Our target was a DUF4159 domain-containing protein from the Nitrospinae/Tectomicrobia group, possibly just one domain of it: MSPKRMLSRRNFLRCAAAIAAGAAASRGKAWAQGEEPSTSPGIGSQVPMPGFIPGHIRYRGGRWQEYPTAMASLLEEVRKRTSIIAGPEAGGGDLSSPELFEFPFLYLSGRYEFEMPKEKEIDRLRRHLTYGGFLLIDDGLGLVNEGFGRTARELVRRLYPREALEPLPTDHAMFKSYYLIRSIGGRQAVSQELEGIHLGRFTPVVFCRNDLAGAWARRPDGGWIEGCSPGGEPQRKAAFHLGVNIVLYAMTGNYKQDLIHHPIIQRRLNQG

We began with this 75-residue minibinder: MDEYYTNEEAEFVDGEFYIPVGEDTVKVFDSLDAALRWYFSKLRSLGRNKGSLTPEEREIKRTLLSSFDAIMDAN

Predicted starting complex, target first:
């Protein structure tokens, strides 16, 4: 038994108690002063702008990315249609990488079965999602009980064993966060519904069977990699509208903990 | 008579959570829930600015990441 008060665990601390009282104290100085003055120290230097960046989950045992341009294309649409500052492309990492959990919006996509993440990786993903993170699962084939969907549904079951993936009701905030969504788009139309896991008033996990990435992806010349079937270009447009809505929904959940200090974002999100 | 914090990673002792923040600061929380709310919010904030972090912010990020396993494994 170690006497807690006799074991000082502090090194280099002089006034720790004064800092613990202010939850926002370190945010104010670093946020307001340091980020902007360091822009462009030399020619050709591209200082990344702050903003929304999704994280692509790089899982093992399958193909985590069928369409390399899909997220960049969605982010371009977000920047074009909304006032959201968003990065040019997704970041990413595997579930064992702490840096992956810097991304508030995680993206899991594929066609094939994949290696189930280790229990520790699942526990960490659960904790991330429970404390403000968001996960979009995009099933490239939408098959029942096989392929990517089978493995992804088992992952969701392990993430939240007391919850079930359930259809989002038509009045869900996601369907009106920017556009009024009346149909689910995608490269394919195997489902008319999104599914999700609900934790109180938020849906941190959303599952789509329609290969949204296939609808978003562009060739280098700007053309489309895939046609959308059976609905054609209206089905692609619906996929982009849905993608924009999902991004805004995820930002609302992510910004709840920080919304006290961002009134400008609230004005835009209230238009709907 | 200075107090010293000798660990570079988060520690969780009898519901008190000590999270090193940058070079010479420790935040103290009296619940896991409060610690997790702060930790993920701060980590995401630094991630949004990853290409333009100041030296101080880079050290804060380094120390938060060094506590990652302890934060994720806490109960």
């Amino acid at each position: 038994m170690s006497p807690k008060r006799m074991l000082s665990r502090r090194n280099f601390l002089r006034c720790a108690a004064a800092i613990a009282a202010g939850a926002a104290a370190s945010r104010g100085k670093a946020w307001a002063q340091g980020e902007e003055p360091s822009t462009s120290p030399g020619i050709g230097s591209q200082v990344p702008m702050p903003g929304f960046i999704p994280g692509h989950i790089r899982y093992r045992g399958g193909r985590w990315q069928e369409y390399p341009t899909a997220m960049a294309s969605l982010l371009e649409e977000v920047r074009k249609r909304t006032s959201i500052i968003a990065g040019p492309e997704a970041g990413g990492g595997d579930l064992s990488s702490p840096e992956l959990f810097e991304f508030p919006f995680l993206y899991l996509s594929g066609r094939y079965e994949f290696e189930m993440p280790k229990e520790k990786e699942i526990d960490r993903l659960r904790r991330h999602l429970t404390y403000g993170g968001f996960l979009l699962i995009d099933d490239g084939l939408g098959l029942v009980n096989e392929g990517f969907g089978r493995t992804a549904r088992e992952l969701v079951r392990r993430l939240y064993p007391r919850e079930a993936l359930e259809p989002l009701p038509t009045d869900h905030a996601m369907f009106k966060s920017y556009y009024l969504i009346r149909s689910i788009g995608g490269r394919q139309a195997v489902s008319q519904e999104l599914e999700g896991i609900h934790l109180g008033r938020f849906t941190p996990v959303v599952f789509c069977r329609n290969d949204l990435a296939g609808a978003w992806a562009r060739r280098p010349d700007g053309g489309w990699i895939e046609g959308c079937s059976p609905g054609g270009e209206p089905q692609r447009k619906a996929a982009f509208h849905l993608g924009v809505n999902i991004v805004l929904y995820a930002m609302t959940g992510n910004y709840k903990q920080d919304l006290i200090h961002h009134p400008i974002i609230q004005r835009r999100l209230n238009q709907g | 008579m200075d107090e010293y914090y000798t660990n570079e990673e988060a520690e969780f002792v009898d519901g008190e959570f000590y999270i090193p923040v940058g070079e010479d600061t420790v935040k103290v929380f009296d619940s896991l829930d409060a610690a997790l709310r702060w930790y993920f919010s701060k980590l995401r904030s630094l991630g949004r600015n990853k290409g333009s972090l100041t030296p101080e912010e880079r050290e804060i990020k380094r120390t938060l990441l060094s506590s990652f396993d302890a934060i994720m494994d806490a109960n």

The site centred on two stretches of the target, P98 to P104 and K120 to G132. From binder helix 2, L36, F40 and R44 gathered around target Y131. From binder helix 3, F68 and M72 lay against target F101, while D69 and D73 paired with target R124. Every structure and every effect on binding described here was predicted by computation, not measured. Each trial altered the best design so far, which I'll call the reference.

Trial 1, F40L+N49Y, was far inferior by the score. Binder F40 had rested against target R127, H128 and Y131, whereas N49 had only grazed target E35 and P50. The variant could not be placed reliably on the target. I'd suspect the loss of the aromatic ring, although the two changes weren't separated.

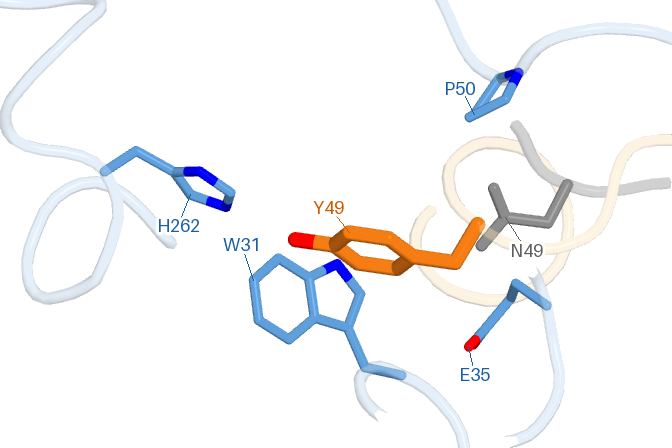
N49Y is overlaid on the earlier pose near target W31, E35, P50 and H262, with the old side chain gray, the new one orange and target residues blue. Each close-up shows one of several predicted models, with close polar atoms joined by dashes; the discussion ignores those that don't recur across predictions.

Trial 2, L43F+E57K, also came out far inferior. Binder L43 had sat against target E102, and E57 had no lasting contact. No dependable pose emerged, so we can only infer a cause: perhaps phenylalanine crowded the interface, or the charge reversal disturbed helix 3.

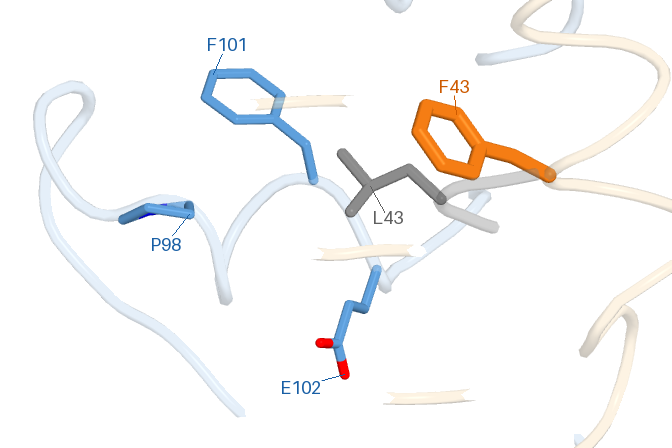
L43F is shown with target P98, F101 and E102.

In trial 3, K27L+F40W proved far inferior to the reference. Binder K27, on strand 2, had not engaged the target, which points toward position 40. Tryptophan kept an aromatic face, but may have been too large beside target H128 and Y131. The binding arrangement was left uncertain.

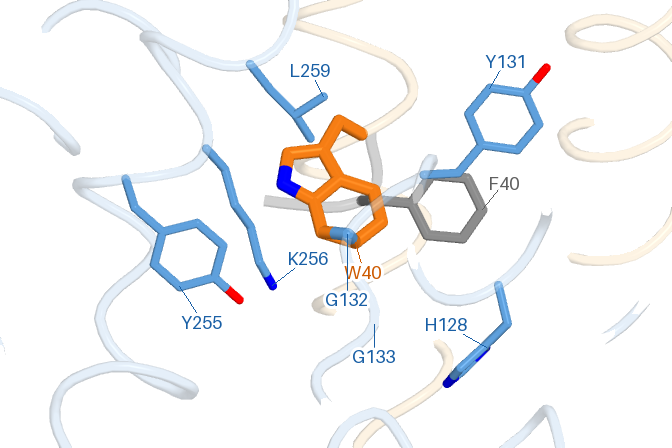
F40W appears among target residues including H128, Y131, G132 and G133.

Trial 4 brought K42L+M72K, and by the score it was much inferior. Binder K42 had no regular partner, but M72 had nestled against target F101, R124 and R127. Lysine would put a positive charge beside those arginines, a plausible penalty, though there was no trustworthy pose in which to check it.

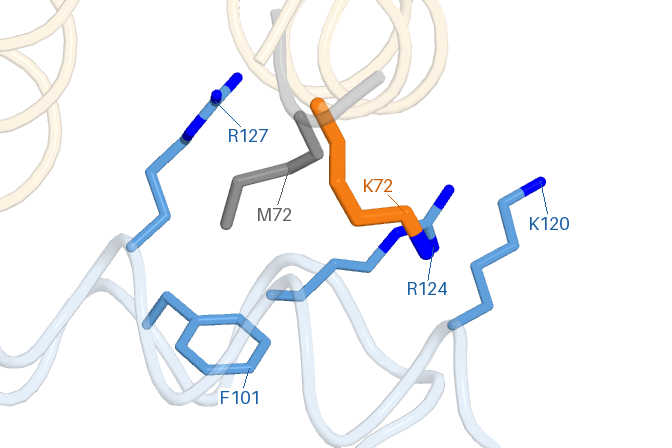
M72K is overlaid on the earlier pose beside target F101, K120, R124 and R127.

With F40A+K50P, trial 5 was far inferior as well, and gave no convincing placement. Alanine removed the ring at binder position 40, while proline constrained a loop that had brushed target E102 and F103. Smaller and larger replacements for F40 had now all fared badly, suggesting a close fit for phenylalanine, though each came with a second change.

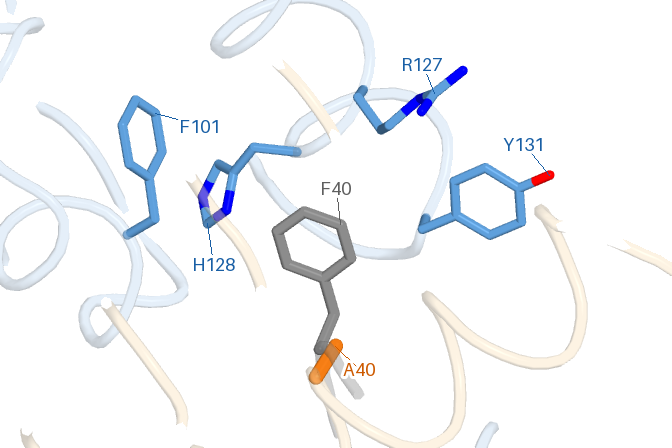
F40A is overlaid on the earlier pose with target F101, R127, H128 and Y131.

Trial 6, K27I+E57Q, finished about level with the reference. Neither binder position held a steady contact before or after, which may explain the tolerance. The pose shifted, and binder K61 came to lean on target E102. Neither change was kept.

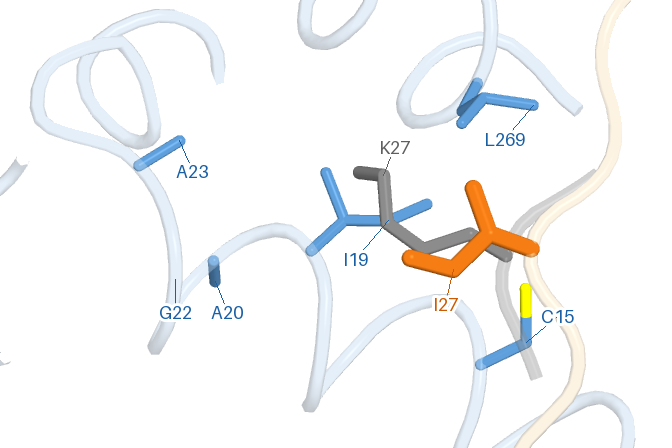
K27I is shown with target residues including C15, I19, A20 and A23.

Trial 7, Y4R+T25N, made little difference by the score. Binder position 4 let go of target R10, and position 25 lost its faint touch on target L13. In the shifted pose, binder Y18 met target F12, possibly offsetting those losses. The reference stayed as it was.

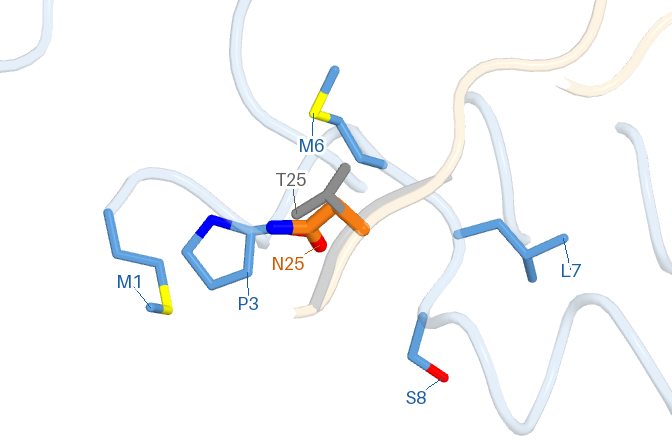
T25N appears with target M1, P3, M6, L7 and S8, the old binder overlaid on the new pose.

In trial 8, K42Y+N49H roughly tied with the reference. The new tyrosine only skimmed target P37, and the histidine target G51, while a shift brought binder Y4 against target M6. Such glancing contacts apparently added little, and we still had the starting design.

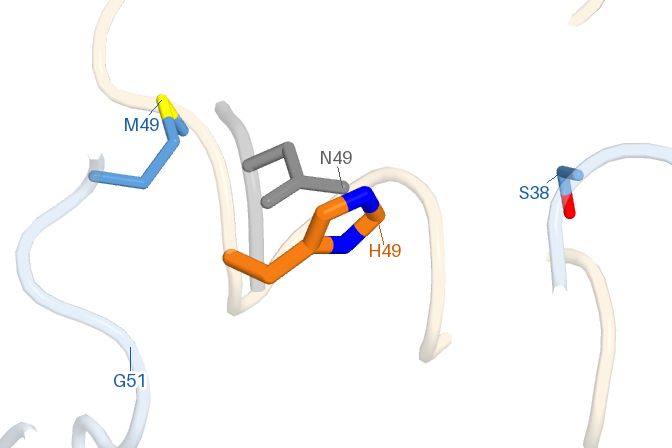
N49H appears with target S38, M49 and G51, the old binder overlaid on the new pose.

Trial 9, N7L+F12K, was superior by the score. Both changes lay in binder helix 1. N7 had scarcely reached target R9, but leucine settled against target L13, a natural hydrophobic pairing. Binder position 12 had no steady contact as either phenylalanine or lysine. It's tempting to credit the leucine, but the changes came together and the whole binder took a different pose. Both were carried forward in the new reference.

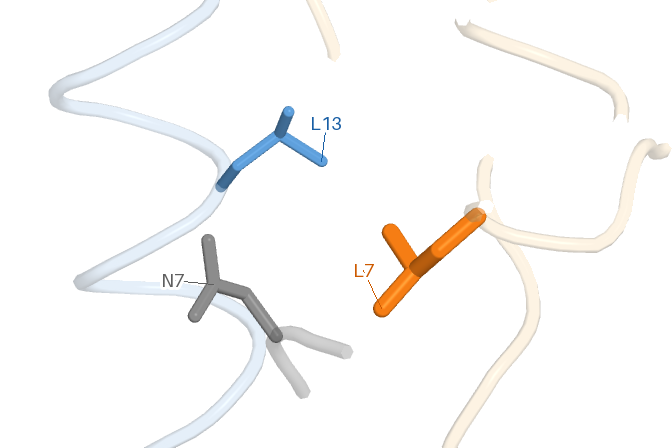
N7L appears with target L13, the old binder overlaid on the new pose.

Trial 10 added P20D+M72I and came out about even with that reference. On binder strand 1, position 20 traded contact with target F12 for a salt bridge to R10 and a backbone hydrogen bond to S8. Binder M72 had been leaning on target R124, and isoleucine reached D123 and R127 too. Binder V13, G15 and E16 gained backbone hydrogen bonds to target K4 or R5, but binder Y18, D33 and L43 lost their packing against target F12, Y131 and F101, respectively. Gains and losses may have cancelled, and the changes were dropped.

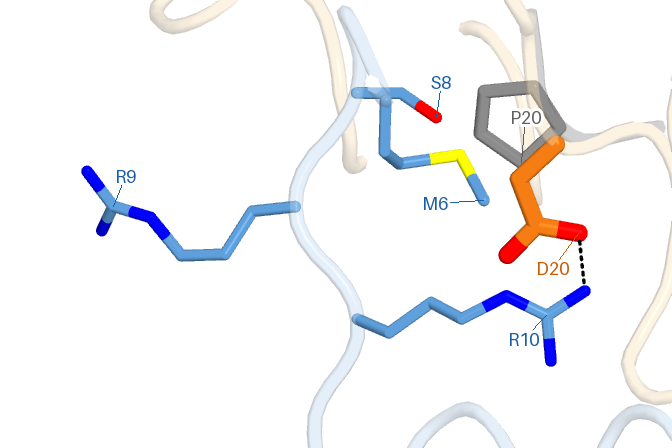
P20D appears with target M6, S8, R9 and R10, the old binder overlaid on the new pose.

Trial 11, G22L+W38Y, was inferior to the reference. Neither binder position engaged the target in either form, and binder V13 even gained a backbone hydrogen bond to target R9. The contacts don't explain this result. Replacing a strand glycine or a bulky helix tryptophan might have strained the binder's own fold.

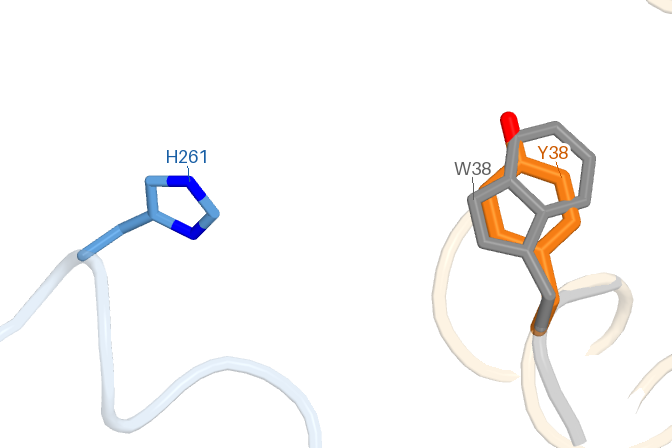
W38Y is shown with target H261.

For trial 12, L36V+I71F, the result was far inferior. Binder L36 had lain against target R127 and Y131, and I71 against target F12; afterward, no pose could be trusted. Valine is shorter than leucine and less suited to a helix, while phenylalanine needs more room than isoleucine. Either could have spoiled the fit.

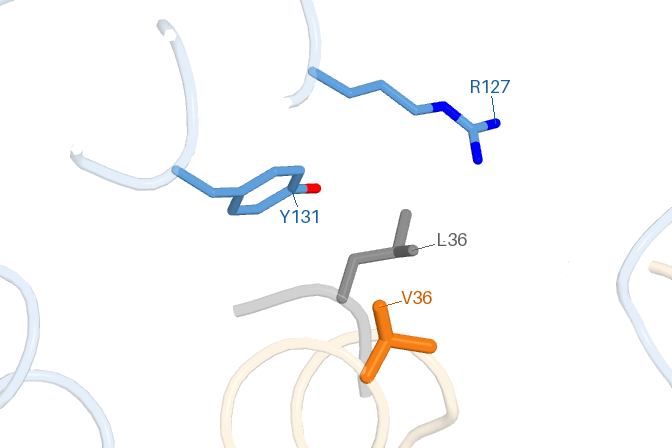
L36V is overlaid on the earlier pose beside target R127 and Y131.

Trial 13, L43N+T63L, was inferior by a wide margin. In the reference, binder L43 touched target F101 and E102, and T63 just reached target I19. The variant's placement was unresolved. Both polar asparagine and bulky phenylalanine at position 43 had now accompanied large setbacks, suggesting a preference for a medium-sized aliphatic side chain, though neither was tested alone.

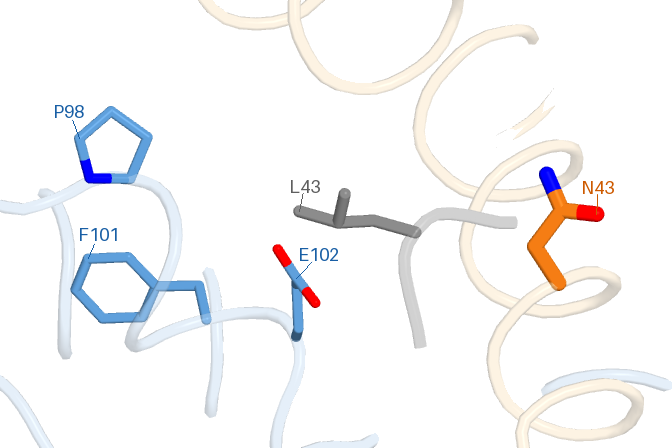
L43N is overlaid on the earlier pose with target P98, F101 and E102.

In trial 14, E3K+K61Y proved superior by the score. Binder position 3, in a loop, made no lasting contact either way. At position 61 in helix 3, a salt bridge to target E102 gave way to a hydrogen bond from tyrosine, and binder K50 now supplied a salt bridge to that glutamate. Binder R44 gained a hydrogen bond to the backbone of target H128 while losing packing against H128 and G132. Binder R48 met target P50, and binder L43 left target F101. Sharing E102 between tyrosine and lysine may have helped, but we can't exclude a contribution from E3K. Both changes were kept.

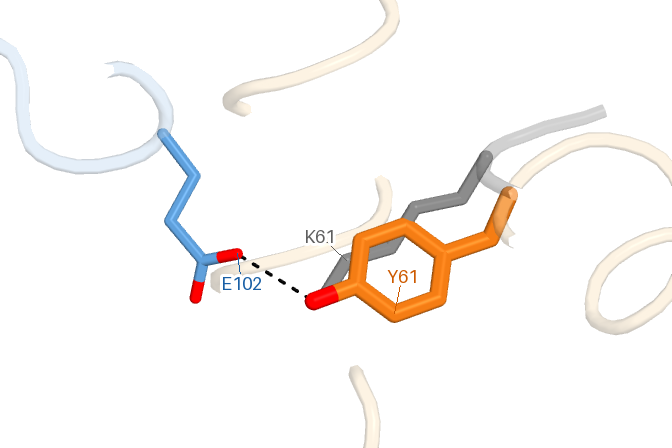
K61Y is shown with target E102.

The best design overall therefore carried E3K+N7L+F12K+K61Y. It was far superior to the start by the score, and its interface was predicted with confidence. Here is its sequence: MDKYYTLEEAEKVDGEFYIPVGEDTVKVFDSLDAALRWYFSKLRSLGRNKGSLTPEEREIYRTLLSSFDAIMDAN

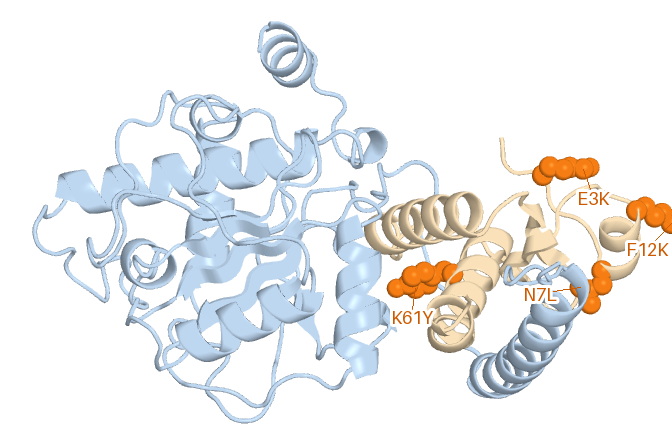
The final complex shows the target in pale blue and the binder in pale orange, with side chains that differ from the start as orange spheres.

So what did this target want from a binder? On helix 2, the predictions favored leucine at 36 and phenylalanine at 40 against target R127 and Y131, with leucine at 43 beside target E102. Polar residues framed that core: binder D33 hydrogen-bonded to target Y131, and binder R44 reached the target backbone at H128 and Y131.

On helix 3, they favored hydrophobic L65 and F68 over the target's P98 to F101 stretch, methionine or isoleucine at 72, and acidic D69 and D73 facing the basic patch of target K120 and R124. The best design also offered target E102 a tyrosine at 61 and a lysine at 50, set binder Y18 against target F12, and carried leucine at 7 with lysines at 3 and 12.

Remembering that every change came paired with another, the predictions argued against resizing binder F40, making L43 aromatic or polar, or putting a positive charge at 72, and against the combinations L36V+I71F and G22L+W38Y. Extra contacts at the edges did not by themselves ensure better predicted binding; the designs that advanced kept the hydrophobic residues of both main helices.